Substitutions in an antibody Fv modelled against a sea urchin lipocalin-family protein

The starting design was an antibody Fv, with a heavy chain (HC) and a light chain (LC), positioned against a lipocalin/cytosolic fatty-acid binding domain-containing protein from Euechinoidea. All structures and statements about binding here come from computation, not experiment. Residues are numbered sequentially along each chain.

Target: MVSVDLSGSWKLVSSENLDKFLKACGVGLVHRTMACKVNPTVDIKQDGGGTFEIATRTPLNKQEMRFKVDEVFKGNIPWEKSDREMKASWEDEKLVIRMMDDVDGSEPVFARYIDGEQLVLAQSKKGVESKRYFQRITQTKERNQ

Starting design: VH: QVQLLESGAELARPGASVKLSCKASGYTSTDQFMQWVRQRPGQGLEWIGAIRTENGLTRYSQKFKGKATLTADTSSSTASMQLSSLASEDSAVYYCARRDPPLEYWGQGTSVTVSS VL: DIQMTQSPSSLSASLGGKVTITCKANQDIDDDLAWYQHKPGKGPRLLIYYASTLQSGISSRFSGSGSGRDYSFSISNLEPEDAATYYCLQHKTLPRTFGGGTKLEIK

Folding the sequences together gives this model.
């Protein structure tokens, strides 16, 4: 089965409903306001064995997740203080990361997929969904030097 | 087009056990989860518990611990609830439901009647 | 556990009228409140979630409002098919808890 290729360097272009989503996650007003003003860059490395590295950069920090599809890993939700046990899987050509302690579907869900030429990050909790749209930013010619 | 089809009505004697099933079909945006709710005659809705069908993780309302046992079989897309040590107060209609938004899709209900 | 007090337990109304039902939680639930319609022989039908968000495919005659602990649900321009029992559900914490229900009769 051919998997979707999410690899590349990606820059945020726009967001839908981010403030309401973060509010549903219990994020305070100050932090929601800051998050809505930041335009992260995301670098995704993906191999044929289902191993991913996802690095998210802002002017203030960098976060990195490394995981293999269908294997439990410890990951971080940016607005939470402690790591969570997570698992990524392919669902309808989307890379979906779910919380291992989610028993009723009320925990956050993160889905990444390609729509046209954009990377989409769809995030949901408590029936509130946010989408963040990213454009590929680097047309790297052959590496020189 | 999500459908939840519950098993048929049950008649049982006090002290017996019954196993109710709920089969999911159709496209769903979310879902490896199933929740169970009951309604006793003339009463409101009561939440029983939830199961994540992928790995069997469960959570129960305190009232139903020891009474209800939730299981799932992912190969058949079927969640089940066993009710044990049945008593007359367990006579009710039992629903399965799926979330996102909360409890959006519901089965038709399974009637359980416990009579001596 | 979060307790939900729903009022009234029953009411009767005329076609074309409007009704309002309330739910009160015993603690703040931060808009994590849904409203359901339930008819005999069928599973409940989700109408509204997150206090005021209308579910896809549900008539705008149904509406919800409120915050904190106090929530309201209204049906305007009543139709015969609105005869049902209505429930609120808090979806802030587990266990999920429902209000006691409101039976609506259309005379």

The Fv sat on the target loop spanning Asp102 to Gly105. HC Phe33 lay along it, HC Gln35, Arg52 and Arg99 hydrogen-bonded to its backbone, and LC Arg96 formed a salt bridge with target Asp104. On the flanks, HC Glu54 paired with target Lys87, LC Asp32 paired with target Lys126, and LC Tyr50 rested against target Lys20 and Val128. Each new design was made from, and compared with, the best so far, termed the working design.

1. HC T30I and I51L replaced residues in CDR-H1 and CDR-H2 that only grazed target Arg98 and Val103, respectively. Computed binding was essentially unchanged. Ile30 brushed target Glu91 and Leu51 still brushed Val103, so both were probably too peripheral to matter.

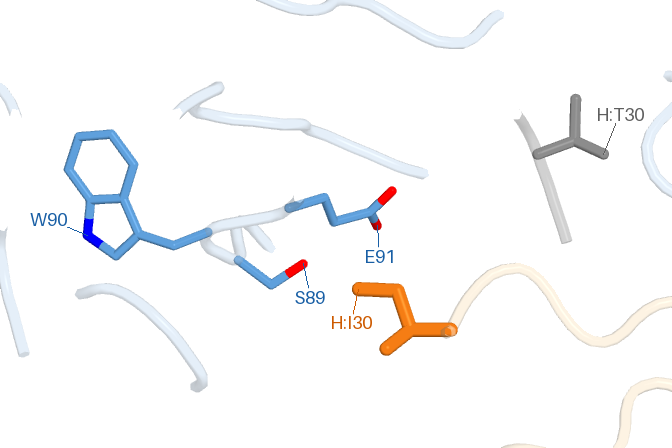
HC T30I near target Ser89, Trp90 and Glu91, with the old binder laid onto the new pose, the old side chain gray, the new one orange and target residues blue. In every panel, a dashed line is a polar contact in that particular model; the description keeps to bonds found in a majority of the models.

2. HC T30E altered the same marginal position, while LC D32Q replaced the CDR-L1 salt-bridge partner of target Lys126. Computed binding again held level. Glu30 scarcely reached target Glu91 and Arg98, Gln32 hydrogen-bonded to Lys126, and HC Pro101 gained contact with target Ser106. A neutral polar partner apparently could serve this lysine.

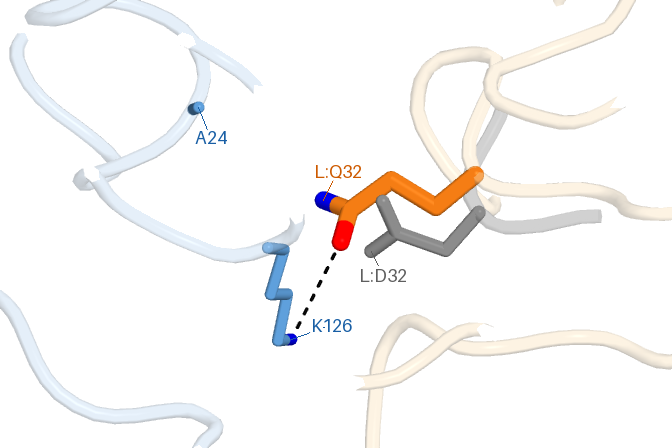
LC D32Q with target Ala24 and Lys126.

3. Three HC substitutions came together: Y27I, L57Y and R99H. Tyr27 had no stable target contact, Leu57 (CDR-H2) lay against target Asp101 and Val103, and Arg99 (CDR-H3) touched Asp104 and hydrogen-bonded to the Gly105 backbone. Computed binding went down. Ile27 remained uninvolved, Tyr57 only skimmed Met100 and Val103, and His99 touched Gly105 without the hydrogen bond. A new bond from LC Thr53 to target Lys20 evidently did not compensate for this looser hold on the loop.

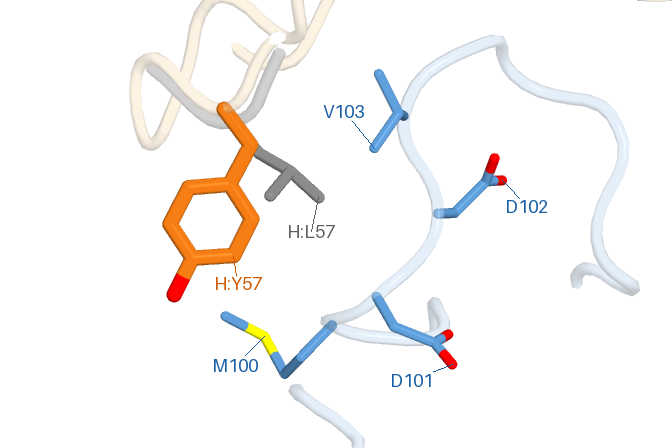
HC L57Y with target Met100, Asp101, Asp102 and Val103.

4. HC L57A shortened the leucine beside target Asp101 and Val103, LC Q55L changed a noncontacting residue, and LC R96Y replaced the CDR-L3 salt bridge to Asp104. Computed binding went up, and this became the working design. Tyr96 both hydrogen-bonded to and packed against Asp104, whereas Ala57 grazed Val103 and Leu55 touched nothing. LC Thr53 and His91 gained contacts with target Lys20 and Lys126, while HC Arg59 left Val103. Tyrosine's hydroxyl and ring may have suited Asp104 better than charge did, although no substitution was isolated.

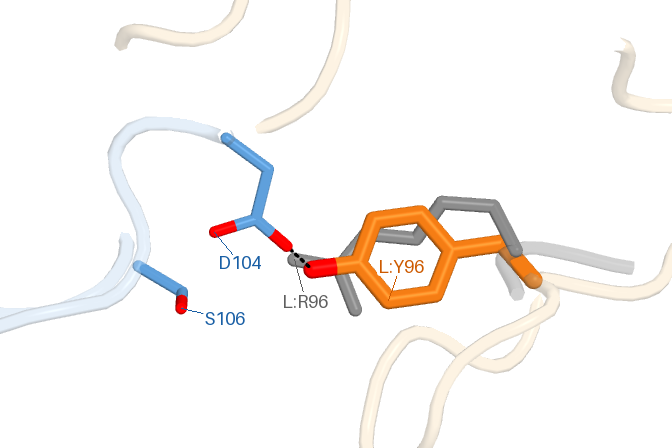
LC R96Y with target Asp104 and Ser106.

5. HC F33W enlarged the CDR-H1 ring covering target Asp102 to Gly105, and LC K92L replaced a lysine at the fringe of target Lys126. Computed binding went down sharply, and the complex could not be placed reliably. The indole may have been too bulky for the loop, but there were no dependable contacts to confirm this.

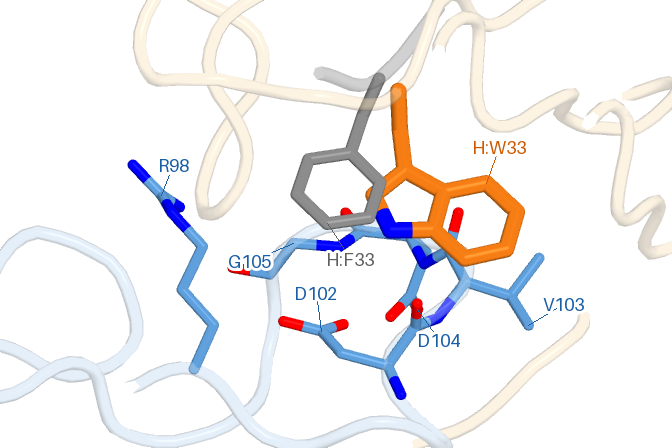
HC F33W, laid onto the earlier design's pose, with target Arg98 and Asp102 to Gly105.

6. HC S29P changed a residue lightly touching target Glu91, and LC D32S shortened the aspartate that packed and paired with Lys126. Computed binding went down. Pro29 grazed Glu91 and Asp92, and Ser32 hydrogen-bonded to Lys126, but HC Arg52 lost a bond to the Met100 backbone and LC His91 lost one to Lys126. Since glutamine had been tolerated at LC 32, serine's shorter reach or proline's rigidity seemed likelier causes than lost charge alone.

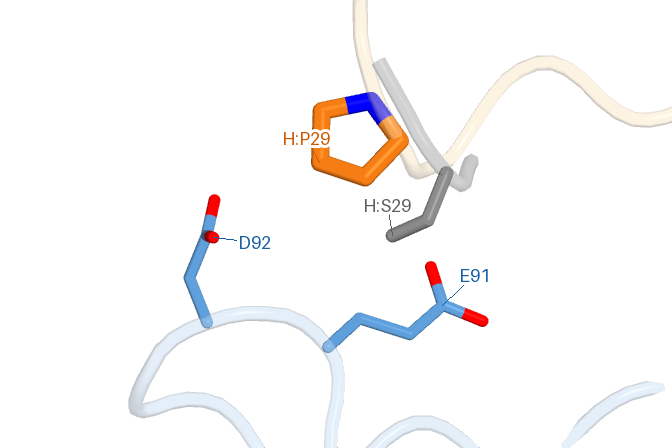
HC S29P with target Glu91 and Asp92.

7. HC R99K and P101S both lay in CDR-H3. Arg99 bonded to the target Asp104 backbone and touched Gly105 and Ser106, but sat near the like-charged Lys126; Pro101 just reached Gly127. Computed binding went up, giving a new working design. Lys99 made no persistent contact, while Ser101 packed against Ser106 and formed backbone-to-backbone hydrogen bonds with Gly105 and Gly127. Relief of repulsion may have contributed, as may the backbone NH that proline lacks.

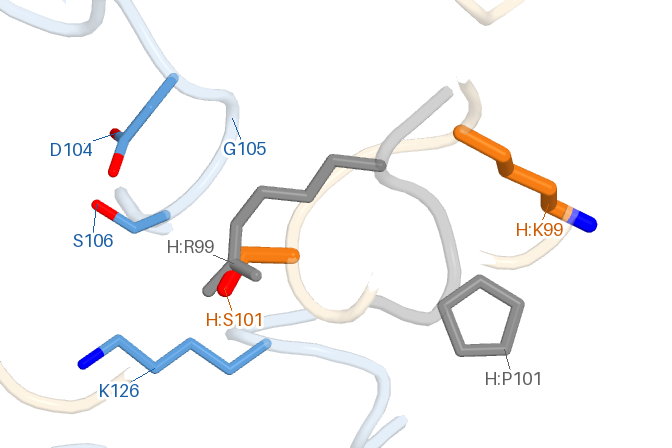
HC P101S and R99K with target Asp104, Gly105, Ser106 and Lys126, the old binder laid onto the new pose.

8. HC E54S replaced the salt-bridge partner of target Lys87, and LC Y96W enlarged the ring bonded to Asp104. The pair sent computed binding down. Trp96 kept both interactions with Asp104, but Ser54 lost contact. Despite gains elsewhere, HC Gln32, Gln35 and Ser101 lost contacts with target Arg98, Asp104 and Gly127, respectively. The missing salt bridge or crowding by the indole could have been responsible.

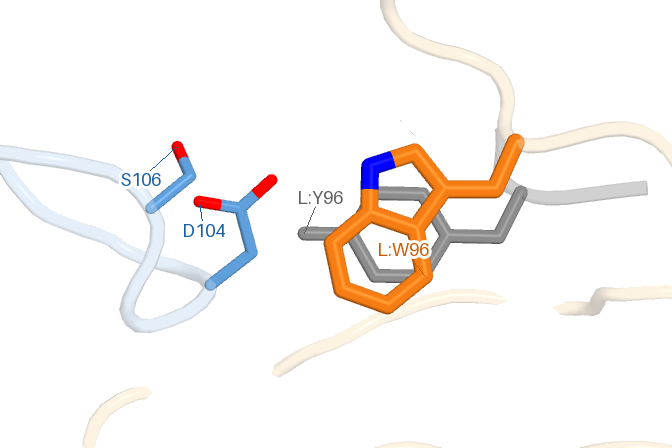
LC Y96W with target Asp104 and Ser106.

9. HC A50I and P102Y enlarged residues resting on target Asp104 and Lys126, respectively. Computed binding went down. Ile50 still met Asp104, and Tyr102 merely brushed Gly127. Target Val103 gained contacts, but HC Gln35 lost its bond to Asp104, and HC Ser101 and LC Tyr49 lost their hold on Gly127. The branched isoleucine may have nudged the loop out of position.

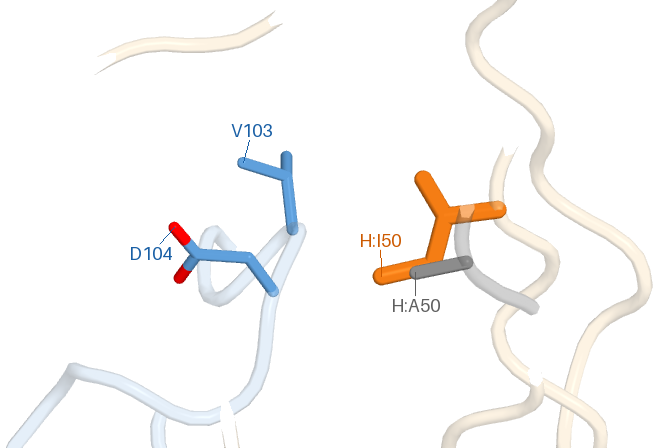
HC A50I with target Val103 and Asp104.

10. LC Y49S and Y50W changed a framework tyrosine lying on target Gly127 and a CDR-L2 tyrosine covering Lys20, Ala24 and Val128. Here computed binding went down. Trp50 retained all three partners, whereas Ser49 no longer reached the target. Glycine leaves its backbone exposed to a flat ring, so losing that cover was a plausible cause.

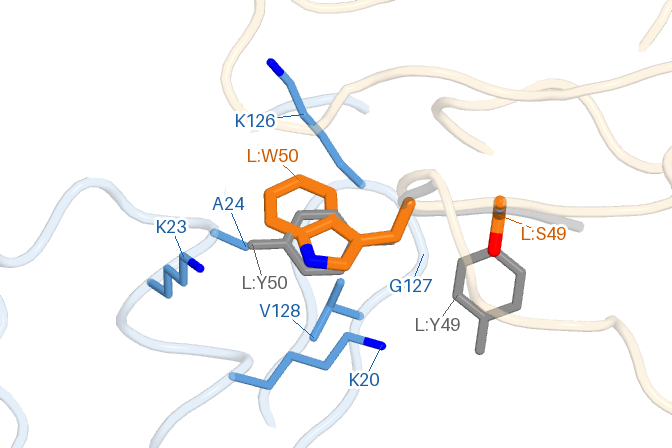
LC Y50W and Y49S with target Lys20, Lys23, Ala24, Lys126, Gly127 and Val128.

11. HC Q32L replaced a glutamine that bonded to target Glu91 and lay against Arg98, and LC T53K replaced the threonine bonded to target Lys20. Computed binding went down and the Fv adopted another pose, with Leu32 against target Lys81 and Lys53 out of contact. Leucine's side chain could not hydrogen-bond, and lysine would probably have repelled Lys20 in the former pose.

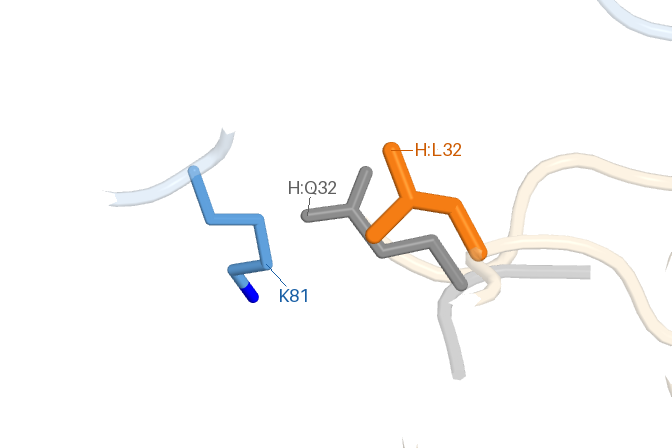
HC Q32L with target Lys81, the old binder laid onto the new pose.

12. HC F33T and LC Y49W altered the rings on the target's Asp102 to Gly105 loop and on Gly127, respectively. Computed binding went down steeply, with no trustworthy pose. Threonine was probably too small to cover the loop, though the tryptophan may also have interfered.

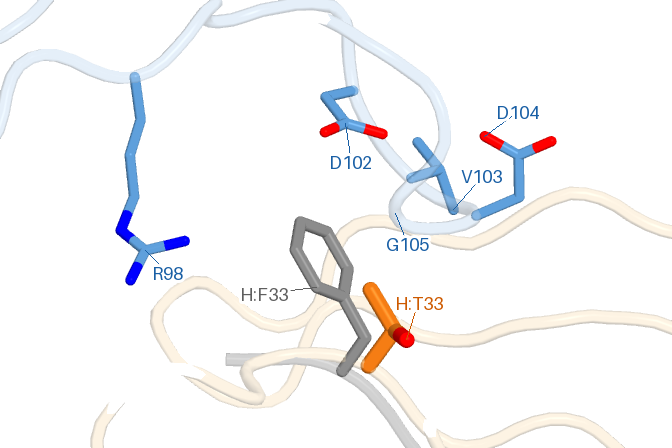
HC F33T with target Arg98 and Asp102 to Gly105.

13. LC Y49L replaced the ring on target Gly127, and LC K92Y changed a CDR-L3 residue whose backbone bonded to Lys126. Computed binding went down by a wide margin. Both new residues preserved those contacts, though HC Gln32 lost target Arg98 and HC Ser101 lost its Gly127 bond. These modest changes did not explain so large a fall.

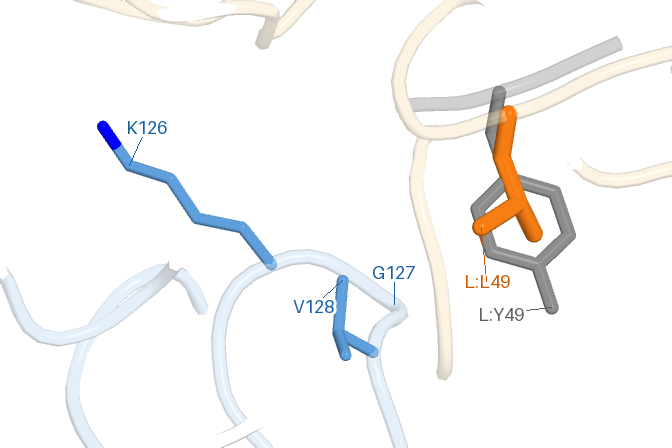
LC Y49L with target Lys126, Gly127 and Val128.

14. HC P102Y and LC H91I replaced two residues packed against target Lys126, with His91 also bonding to it through its backbone. Computed binding hardly moved, and the working design stood. Tyr102 covered Lys126 and Gly127, and Ile91 kept both interactions, as expected when the bond needs no particular side chain. HC Ser101 traded its Gly127 bond for one to Asp104, while LC Thr53 and Leu94 lost contacts. Tolerance of Tyr102 here pointed toward A50I as the liability in design 9.

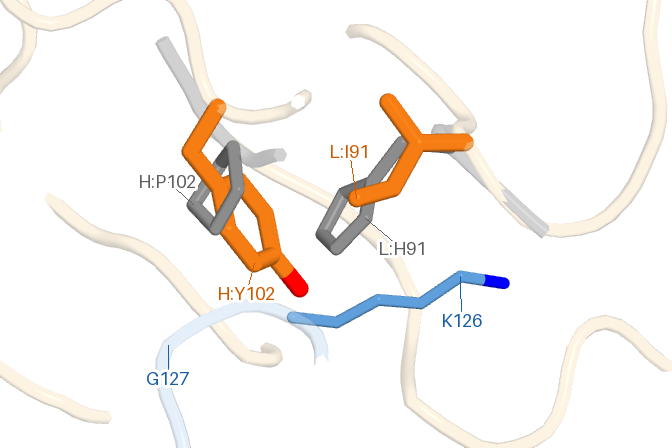
HC P102Y and LC H91I with target Lys126 and Gly127.

15. HC F33G removed the ring along the target loop, and HC R52T replaced the arginine bonded to the backbone of target Met99, Met100 and Asp102. Computed binding went down. The Fv settled elsewhere, with Thr52 against target His31 and Met34 and Gly33 making no lasting contact, which suggested that the original residues had anchored the pose.

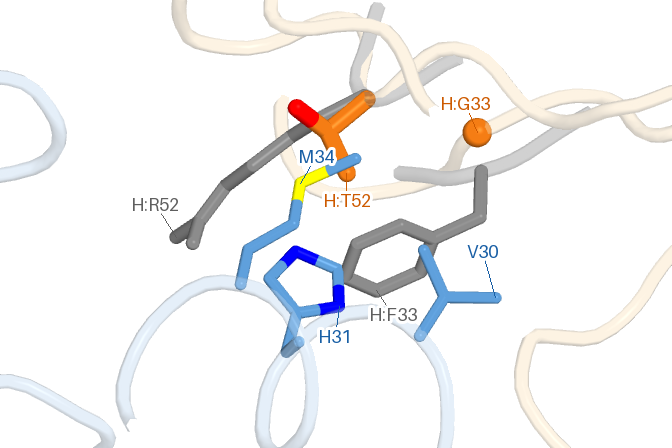
HC R52T and F33G with target Val30, His31 and Met34, the old binder laid onto the new pose.

16. HC S101P restored proline where serine touched target Ser106 and bonded to Gly105 and Gly127, while LC H91Y enlarged the ring against Lys126. Computed binding went up, and the design was carried forward. Pro101 packed on Gly105 and Ser106, and Tyr91 retained the packing and backbone bond to Lys126. HC Arg52 and Ala57 closed onto target Val103, and LC Tyr49 bonded to the Gly127 backbone, although LC Asp32 and Leu94 lost some packing. Closer fit elsewhere apparently outweighed serine's hydrogen bonds, which had therefore not been essential.

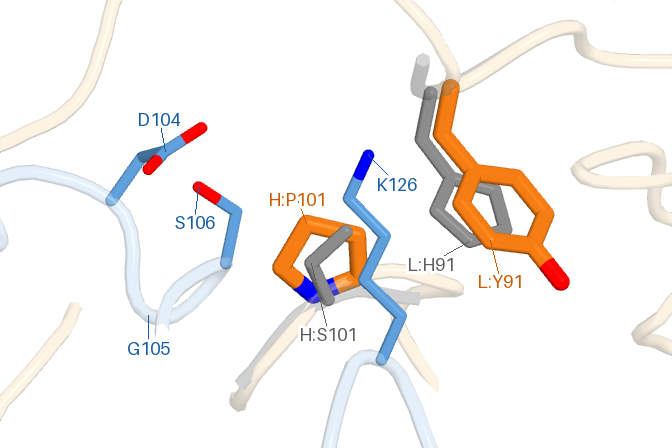
HC S101P and LC H91Y with target Asp104, Gly105, Ser106 and Lys126.

Design 16 was the best overall, with a confidently modelled interface and computed binding far above that of the start. It carried HC L57A and R99K and LC Q55L, H91Y and R96Y.

Final design: VH: QVQLLESGAELARPGASVKLSCKASGYTSTDQFMQWVRQRPGQGLEWIGAIRTENGATRYSQKFKGKATLTADTSSSTASMQLSSLASEDSAVYYCARKDPPLEYWGQGTSVTVSS VL: DIQMTQSPSSLSASLGGKVTITCKANQDIDDDLAWYQHKPGKGPRLLIYYASTLLSGISSRFSGSGSGRDYSFSISNLEPEDAATYYCLQYKTLPYTFGGGTKLEIK

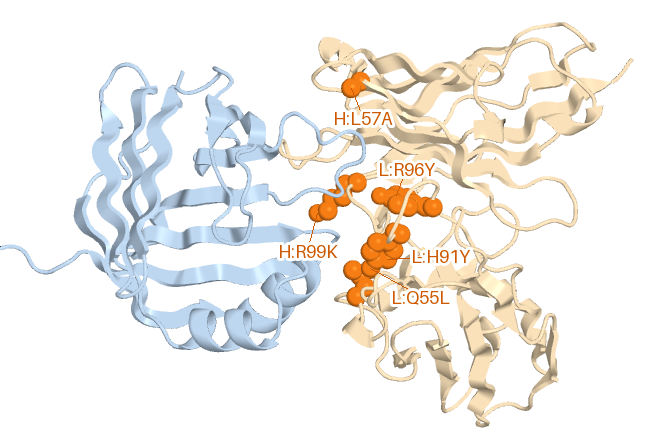
The whole final complex, with the target pale blue, the binder pale orange and side chains differing from the start as orange spheres.

The predictions favored a binder that gripped two target loops, although substitutions were always tested in groups. Around target Asp102 to Gly105, they favored phenylalanine at HC 33, backbone hydrogen-bond donors at HC Gln35 and Arg52, small residues at HC 50 and 57, and tyrosine at LC 96 against Asp104. Around target Lys126 and Gly127, they favored tyrosines at LC 49 and 91, aspartate or glutamine at LC 32, retention of LC Lys92, and lysine over arginine at HC 99. At the rim, HC Gln32 and Glu54 and LC Thr53 supplied polar partners for charged target residues, while LC Tyr50 covered the helix at Lys20 and Ala24. The changes to avoid, on these predictions, were replacing HC Phe33 or LC Tyr49, adding bulk beside Asp104, stripping polar partners from the rim, and placing positive charge against the target's lysines.